Minibinder design against a Chloroflexota STAS/SEC14 domain-containing protein

Target sequence: MSDQAADNAQNTGSVEHVGRYVTRELIDNGRITVYHLLSIKREAVDEWITSALETFKNWPSKEPFLVIYDFLESGGLTLTPYIRKRSQELAVARPELMGRAAIVLPRTIGAQAAKMFVLISLQKSRQRRVFFTMDEALAWIRKPDNELGV

Starting binder, 68 residues: ETAREIVVKFVEVIEKLSKELKKAVKEGDLEASEDLAFQIGFYSVAVTLIVEGLAKGKRKELEDILNN

In silico complex, binder last:
């Protein structure tokens, strides 16, 4: 009874605190990785990127990498030079790996500019899109694999 | 919101950031100067892409992206 009640209470799946500011969550039977950031300061960015690179390193090559980067609670978010520098490591990692990356930002002027910025692709295997809500991001990430352009 | 209105908003942000950058450079605040210069570039790229898309007749596609 108690073990089953504890399992049922974990509706968010397996959640890992990868550091002070960042959590990592697996949903849809481990198919989708979700990062939640509470800050965009350098320490938070380092927590995020280090964990994401580890996830990339271990990802099976025949499975698409589906990830959501949730910045909704990271505070007055703007894209910073440090974020661009560190996130370029993700862009060049595992270039054979297909997938989708959804970036979820608060509805701001900066987020509208980010929607244009992500159209500049540095690699062809993974698509990037910016969304204003988790619901829109999830809907896009959950699209069948045959809609990934294969 | 129309693509033209959004371009004007981005230009207004660039104007504000440019004033702040001038002040930061004059005060020798290099960390602020780097961040502000980056932000100006970020918004400038967005303006370029929207204006190029409008010149190519892609207004509806751009507005769908920018508003959704």

The site combined a largely nonpolar target helix, running from Ile109 to Ile120, with a neighbouring patch formed by Leu79, Thr80, Pro81 and Arg84. The binder's second helix lay across both, while its first and third helices met the area around target Gln112. All structures and binding outcomes described here are computed predictions, with no affinity measurements behind them.

1. The first variant, F10S/L66N, changed binder Phe10, which rested on target Ile109, Gln112 and Ala113, and binder Leu66, which touched Gln112 and Met116. Predicted binding was much weaker than for the starting design. No reliable pose emerged, plausibly because small polar side chains could not cover the same nonpolar surface.

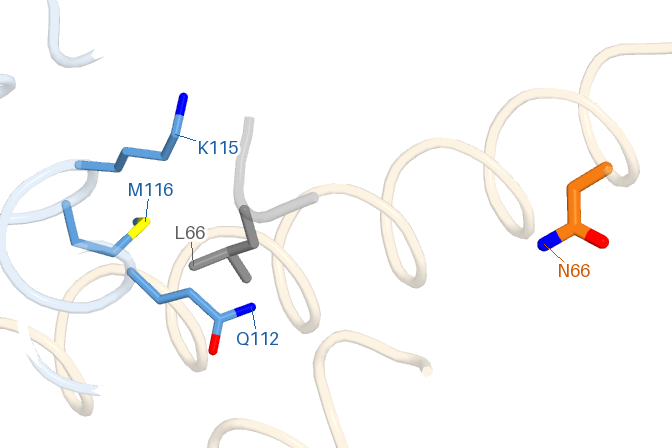
L66N overlaid on the earlier pose near Gln112, Lys115 and Met116, with the old side chain gray, the new one orange and target residues blue. Throughout, dashed lines are the polar contacts of just the one model drawn; only those that persist from model to model count as bonds in the text.

2. F42Y/A46Q/N68P altered binder Phe42, set against target Leu79, Ala113, Ala114 and Phe117; Ala46, against Ala113 and Met116; and Asn68, whose backbone hydrogen-bonded to Lys115. Predicted binding fell sharply. The complex could not be placed with confidence, and the added bulk and polarity at 42 and 46 may have suited the tight hydrophobic centre poorly.

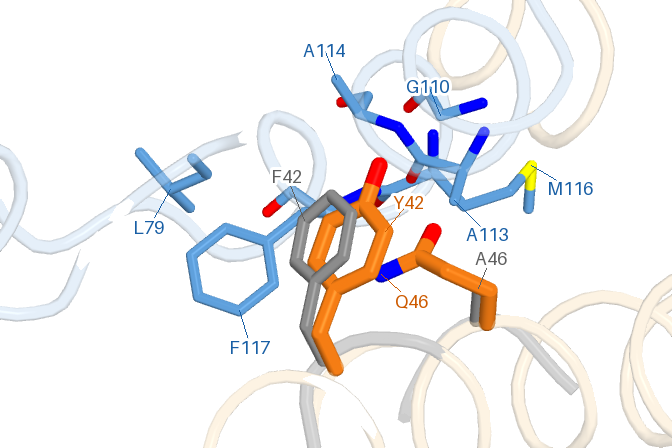
F42Y/A46Q overlaid on the earlier pose beside target Leu79, Ala113, Met116 and Phe117.

3. In E34D/L49A/L62A, binder Glu34 had only grazed target Pro81, whereas both leucines had lain against Met116, with Leu49 also reaching Ile120. The variant was predicted to bind far more weakly. Its pose was uncertain, probably because the short alanines left Met116 poorly enclosed.

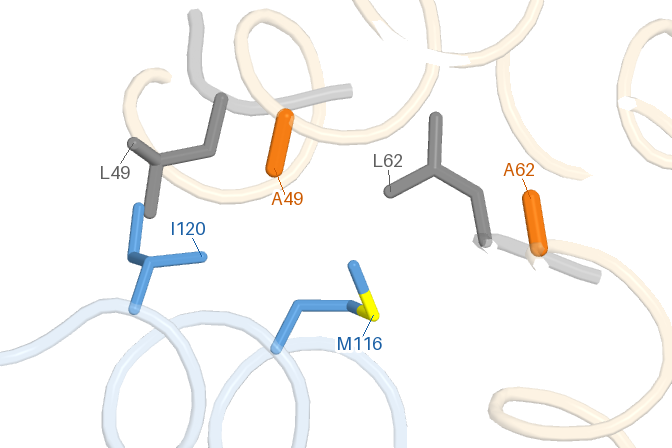
L49A/L62A with target Met116 and Ile120.

4. F10R/E34K put positive charges in place of binder Phe10, on target Ile109, Gln112 and Ala113, and Glu34, at the edge of Pro81. Much weaker binding was predicted. There was no dependable pose to inspect, though burying an arginine against nonpolar surface would be expected to be costly.

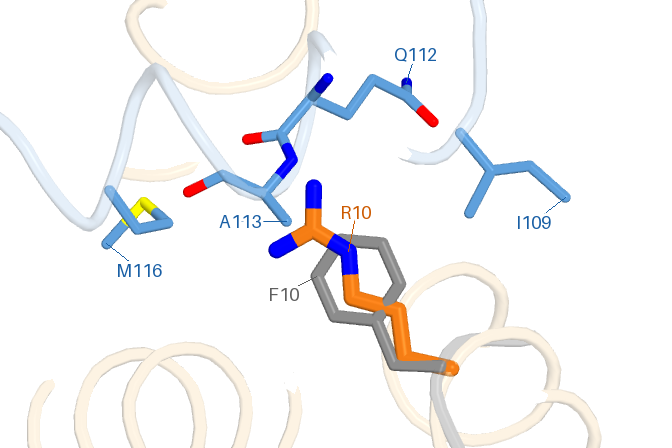
F10R overlaid on the earlier pose near target Ile109, Gln112 and Ala113.

5. E1Y/L66Q replaced binder Glu1, which brushed target Gln112, and Leu66, which contacted Gln112 and Met116. Predicted binding dropped steeply. Again no pose was trustworthy. Both variants with an amide side chain at 66 had now fared badly, suggesting a need for nonpolar packing there, although neither isolated that position.

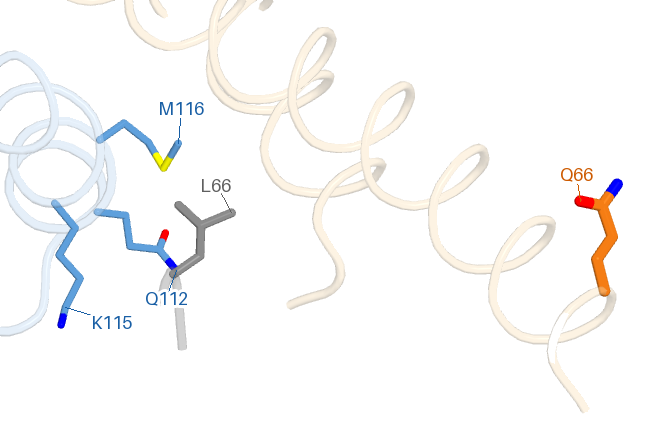
L66Q overlaid on the earlier pose beside target Gln112, Lys115 and Met116.

6. F38E/I50M changed binder Phe38, which covered target Leu79, Thr80, Pro81 and Arg84, and Ile50, which touched Met116. Predicted binding was stronger, and this variant became the current lead. Glu38 lay against Pro81 and hydrogen-bonded through its backbone to Arg84, while Met50 kept the Met116 contact. Binder Phe42 now reached Arg84, although Gln39 and Tyr43 lost hydrogen bonds to the target backbone. An acid may suit the surroundings of Arg84, but either substitution could have supplied the gain.

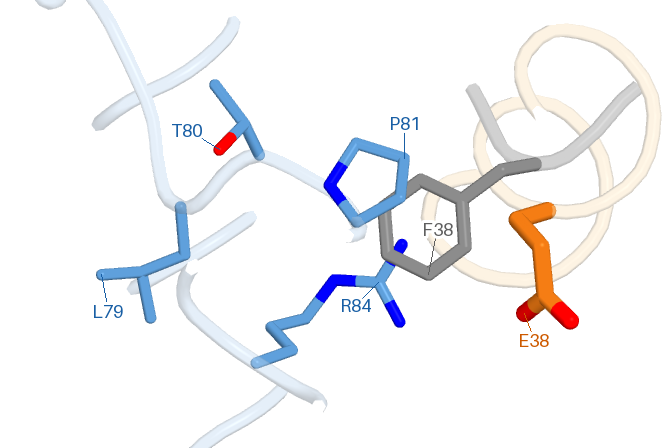
F38E with target Leu79, Thr80, Pro81 and Arg84.

7. V13K/F42M involved binder Val13, by now barely in reach of target Ile109, and Phe42, among Leu79, Arg84, Ala113, Ala114 and Phe117. Against the current lead, predicted binding was much weaker. Met42 retained Leu79, Ala113 and Phe117, Lys13 remained marginal, and binder Glu38 formed a salt bridge with Arg84. These contacts did not clearly explain the loss; lysine may have disturbed the packing of the binder's own helices.

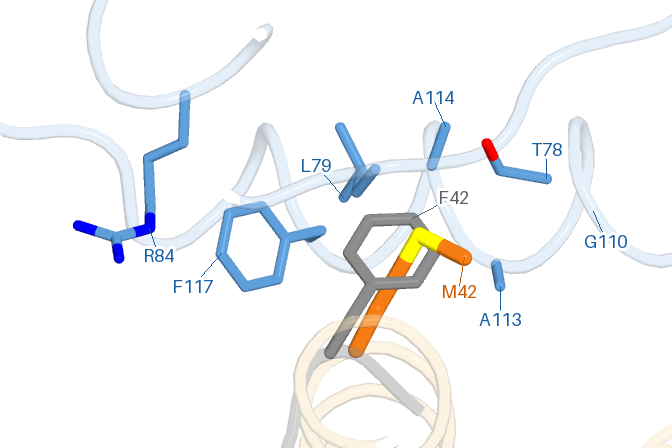
F42M with target Leu79, Arg84, Ala113, Ala114 and Phe117.

8. F10L/I65T exchanged binder Phe10, on target Ile109, Gln112 and Ala113, and Ile65, whose backbone bonded to Lys115. The result was a large loss of predicted binding. Thr65 preserved the hydrogen bond, but Leu10 reached only Ile109, and binder Val45 came off Phe117. Leucine's branched shape may have filled the space poorly, though threonine could also have contributed.

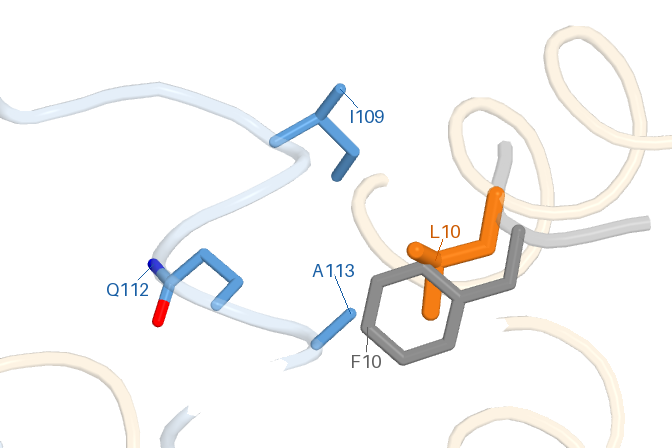
F10L with target Ile109, Gln112 and Ala113.

9. F10M/F42M/M50L changed both of those binder phenylalanines, Phe10 by target Ile109, Gln112 and Ala113 and Phe42 in the patch between Leu79 and Phe117, along with Met50 on Met116. Predicted binding strengthened, making this the current lead. Met10 contacted Gln112 and Ala113, Met42 met Arg84, Ala114 and Phe117, and Leu50 stayed on Met116. Binder Asp35 gained Pro81, and Gln39 hydrogen-bonded to Arg84. Flexible methionines may have let the helices settle together against the target. Since F42M also appeared in variant 7, its effect apparently depended on the accompanying substitutions.

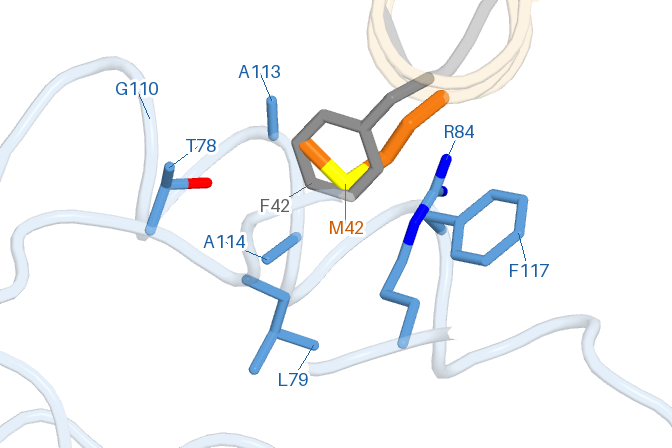
F42M with target Arg84, Ala114, Phe117 and nearby residues.

10. E34D/L50A shortened binder Glu34, which had no persistent target contact, and Leu50, which rested on Met116. Binding was predicted to be weaker. Asp34 remained off the interface, Ala50 scarcely reached Met116, and binder Gln39 lost its bond to Arg84. Reduced cover of Met116 was the likelier cause.

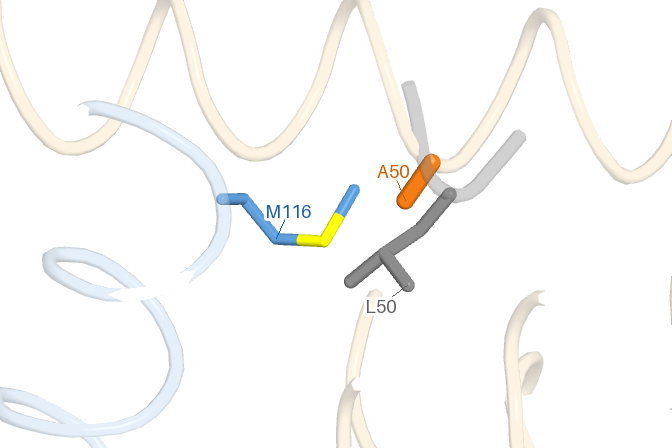
L50A with target Met116.

11. E38T/Q39Y replaced binder Glu38, backbone-bonded to target Arg84, and Gln39, which touched Pro81 and hydrogen-bonded to Arg84 and the Leu79 backbone. Predicted binding was essentially unchanged, so the current lead stayed. Thr38 kept the backbone bond and touched Pro81, while Tyr39 lay over Thr80 and Pro81. New packing may have offset the lost hydrogen bonds, and an acid at 38 appeared dispensable.

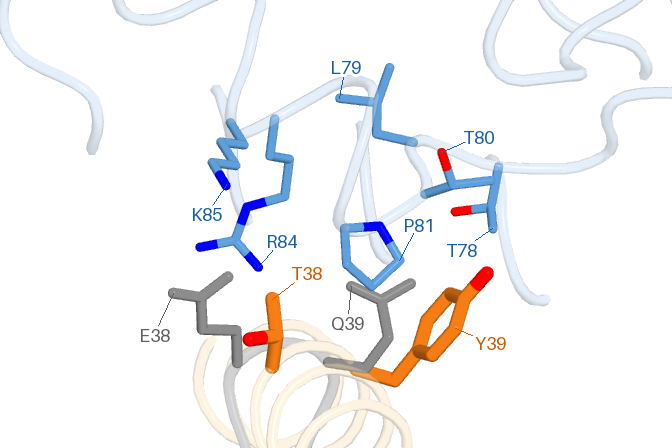
Q39Y/E38T with target Leu79, Thr80, Pro81 and Arg84.

12. E38H/L49P/I65M altered binder Glu38 at target Arg84, Leu49 on Met116 and Ile120, and Ile65 on Lys115 and Leu119. Predicted binding weakened greatly. His38 hardly met Arg84, Pro49 lost Ile120, and Met65 traded Lys115 for Met116, while binder Leu66 left Gln112. Proline lacks the amide hydrogen that a helix needs, so distortion of the second helix was a plausible cause.

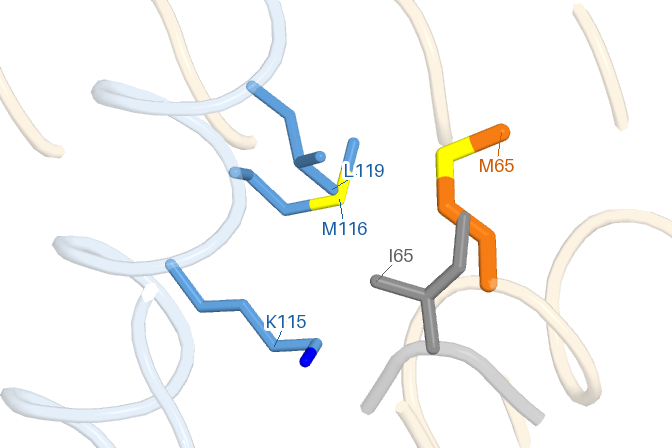
I65M with target Lys115, Met116 and Leu119.

13. D35F/Q39W/N68Q changed binder Asp35 on target Pro81, Gln39 among Leu79, Pro81 and Arg84, and Asn68, backbone-bonded to Lys115. This variant's predicted binding was far weaker. Phe35 touched Pro81 and Trp39 spread over Thr78, Thr80 and Pro81, but the hydrogen bonds from positions 38, 39 and 68 disappeared. Two large rings may have crowded the Pro81 patch.

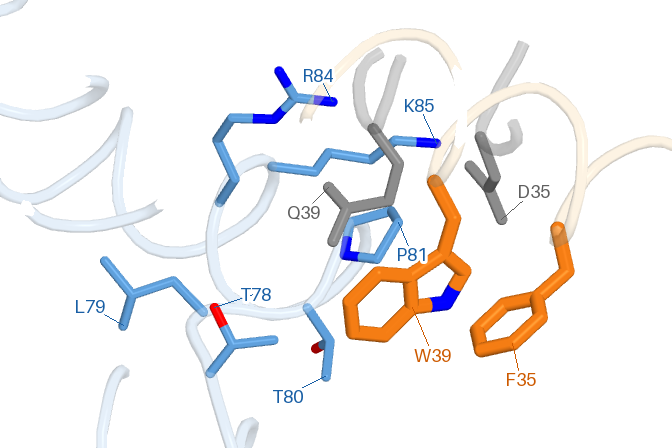
Q39W/D35F with target Thr78, Thr80, Pro81 and Arg84.

14. I6V/K9N/A46I replaced binder Ile6 on target Gln112, Lys9 on Ile109, and Ala46 on Ala113 and Met116. A large decline in predicted binding followed. Val6 drew back from Gln112, Asn9 kept Ile109, and Ile46 added Phe117, while binder residues 38, 39 and 42 lost their interactions with Arg84. A larger residue at 46 may have wedged the helix away, consistent with variant 2.

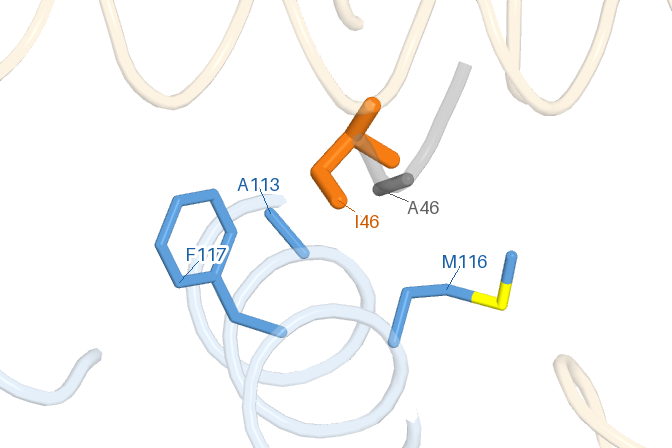
A46I with target Ala113, Met116 and Phe117.

15. M10N/D35A/Y43V reduced binder Met10 on target Gln112 and Ala113, Asp35 on Pro81, and Tyr43 on Gly110 and Ala113. Predicted binding was much weaker, and no convincing pose was found. Glycine and alanine leave the target helix flat here, so the binder probably needed larger side chains to fill the space.

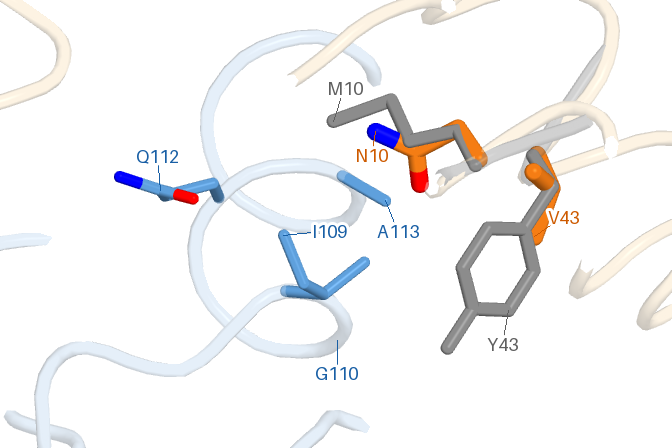
Y43V/M10N overlaid on the earlier pose near target Ile109, Gly110, Gln112 and Ala113.

16. Q39I/N68F removed the amide side chains of binder Gln39, which bonded to target Leu79 and Arg84, and Asn68, whose backbone bonded to Lys115. Predicted binding held about level, and the current lead was retained. Ile39 touched Pro81 and Phe68 kept the backbone bond, which needs no particular side chain. As in variant 11, the hydrogen bonds of Gln39 seemed replaceable.

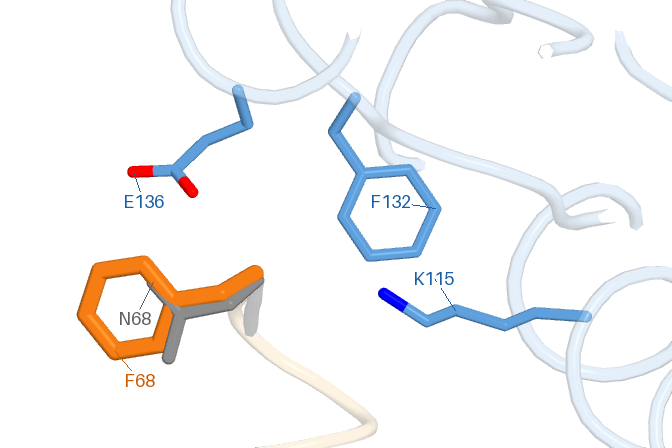
N68F with target Lys115, Phe132 and Glu136.

17. I6L/D35N made conservative changes to binder Ile6, on target Gln112, and Asp35, on Pro81. The predicted binding came out far weaker. Leu6 still met Gln112, but binder Leu66 lost that residue, Ile65 stopped packing on Lys115, and Asn35 barely reached Pro81. Leucine may have displaced the third helix, or the lost charge may have mattered near Arg84.

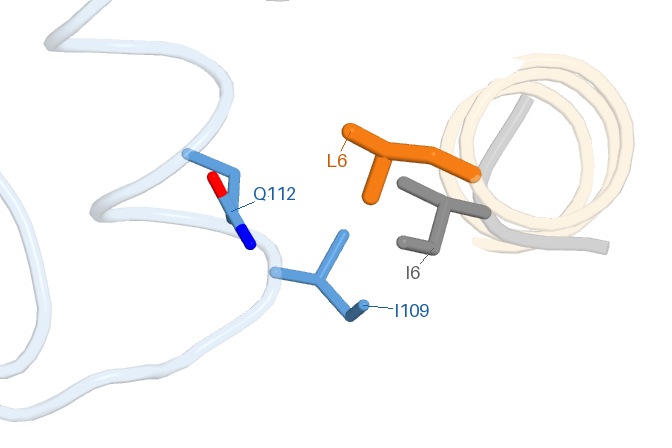
I6L with target Ile109 and Gln112.

18. L30K/I65F changed binder Leu30, which had no lasting target contact, and Ile65, on Lys115 and Leu119. Stronger binding was predicted, and the variant became the current lead. Phe65 kept those contacts and the backbone bond to Lys115 while adding Met116, which binder Leu62 also regained. Lys30 stayed off the interface. The broad ring probably covered this hydrophobic surface more fully, although an indirect benefit from lysine could not be excluded.

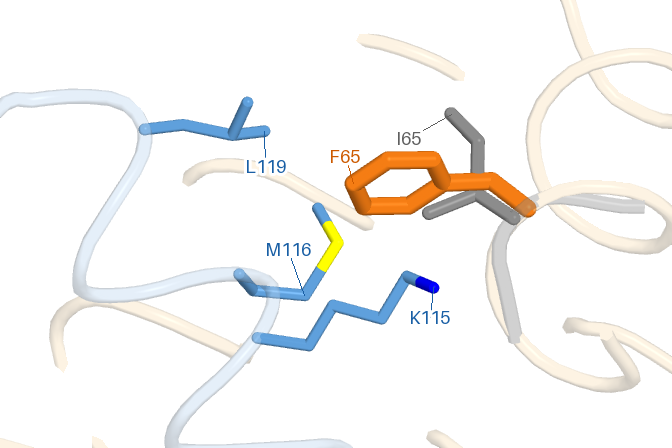
I65F with target Lys115, Met116 and Leu119.

19. I6L/L50I/L62F altered binder Ile6, now only skimming target Ile109 and Gln112, and Leu50 and Leu62, both on Met116. Predicted binding was substantially weaker. Leu6 remained peripheral, Phe62 stayed on Met116, Ile50 nearly lost it, and binder Gln39 no longer bonded to Arg84. Phe62 may have crowded its neighbours, though I6L had also featured in the loss in variant 17.

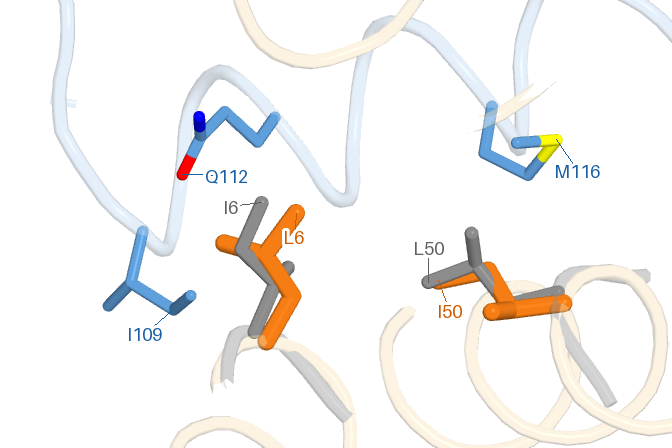
I6L/L50I with target Ile109, Gln112 and Met116.

Variant 18 was the best overall, carrying F10M/L30K/F38E/F42M/I50L/I65F relative to the start. Its predicted binding was far stronger than the starting design's, with a confidently modelled interface that included salt bridges from binder Glu31 to target Arg42 and from binder Glu38 to target Arg84.

Final sequence: ETAREIVVKMVEVIEKLSKELKKAVKEGDKEASEDLAEQIGMYSVAVTLLVEGLAKGKRKELEDFLNN

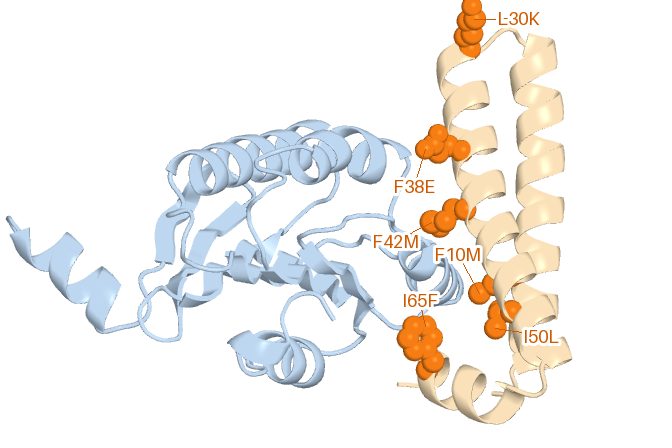
The final complex, with the target pale blue, the binder pale orange and side chains that differ from the start shown as orange spheres.

For this target, the predictions favored close nonpolar cover of the helix from Ile109 to Ile120. Binder Leu49, Leu50, Leu62, Phe65 and Leu66 surrounded target Met116, with a small alanine at 46 allowing close approach. Binder Met10 and Tyr43 covered the area around Ala113, and Met42 and Val45 met Phe117. Near target Pro81 and Arg84, the favored binder residues were Asp35 and either Glu38 or, alongside Tyr39, Thr38; positions 39 and 68 tolerated some variety. The predictions argued against polar residues at 10 or 66, enlarging 46, trimming the side chains around Met116, proline within the second helix, paired large rings at 35 and 39, and replacing Ile6. Because every variant combined substitutions, these preferences remained inferences about individual positions.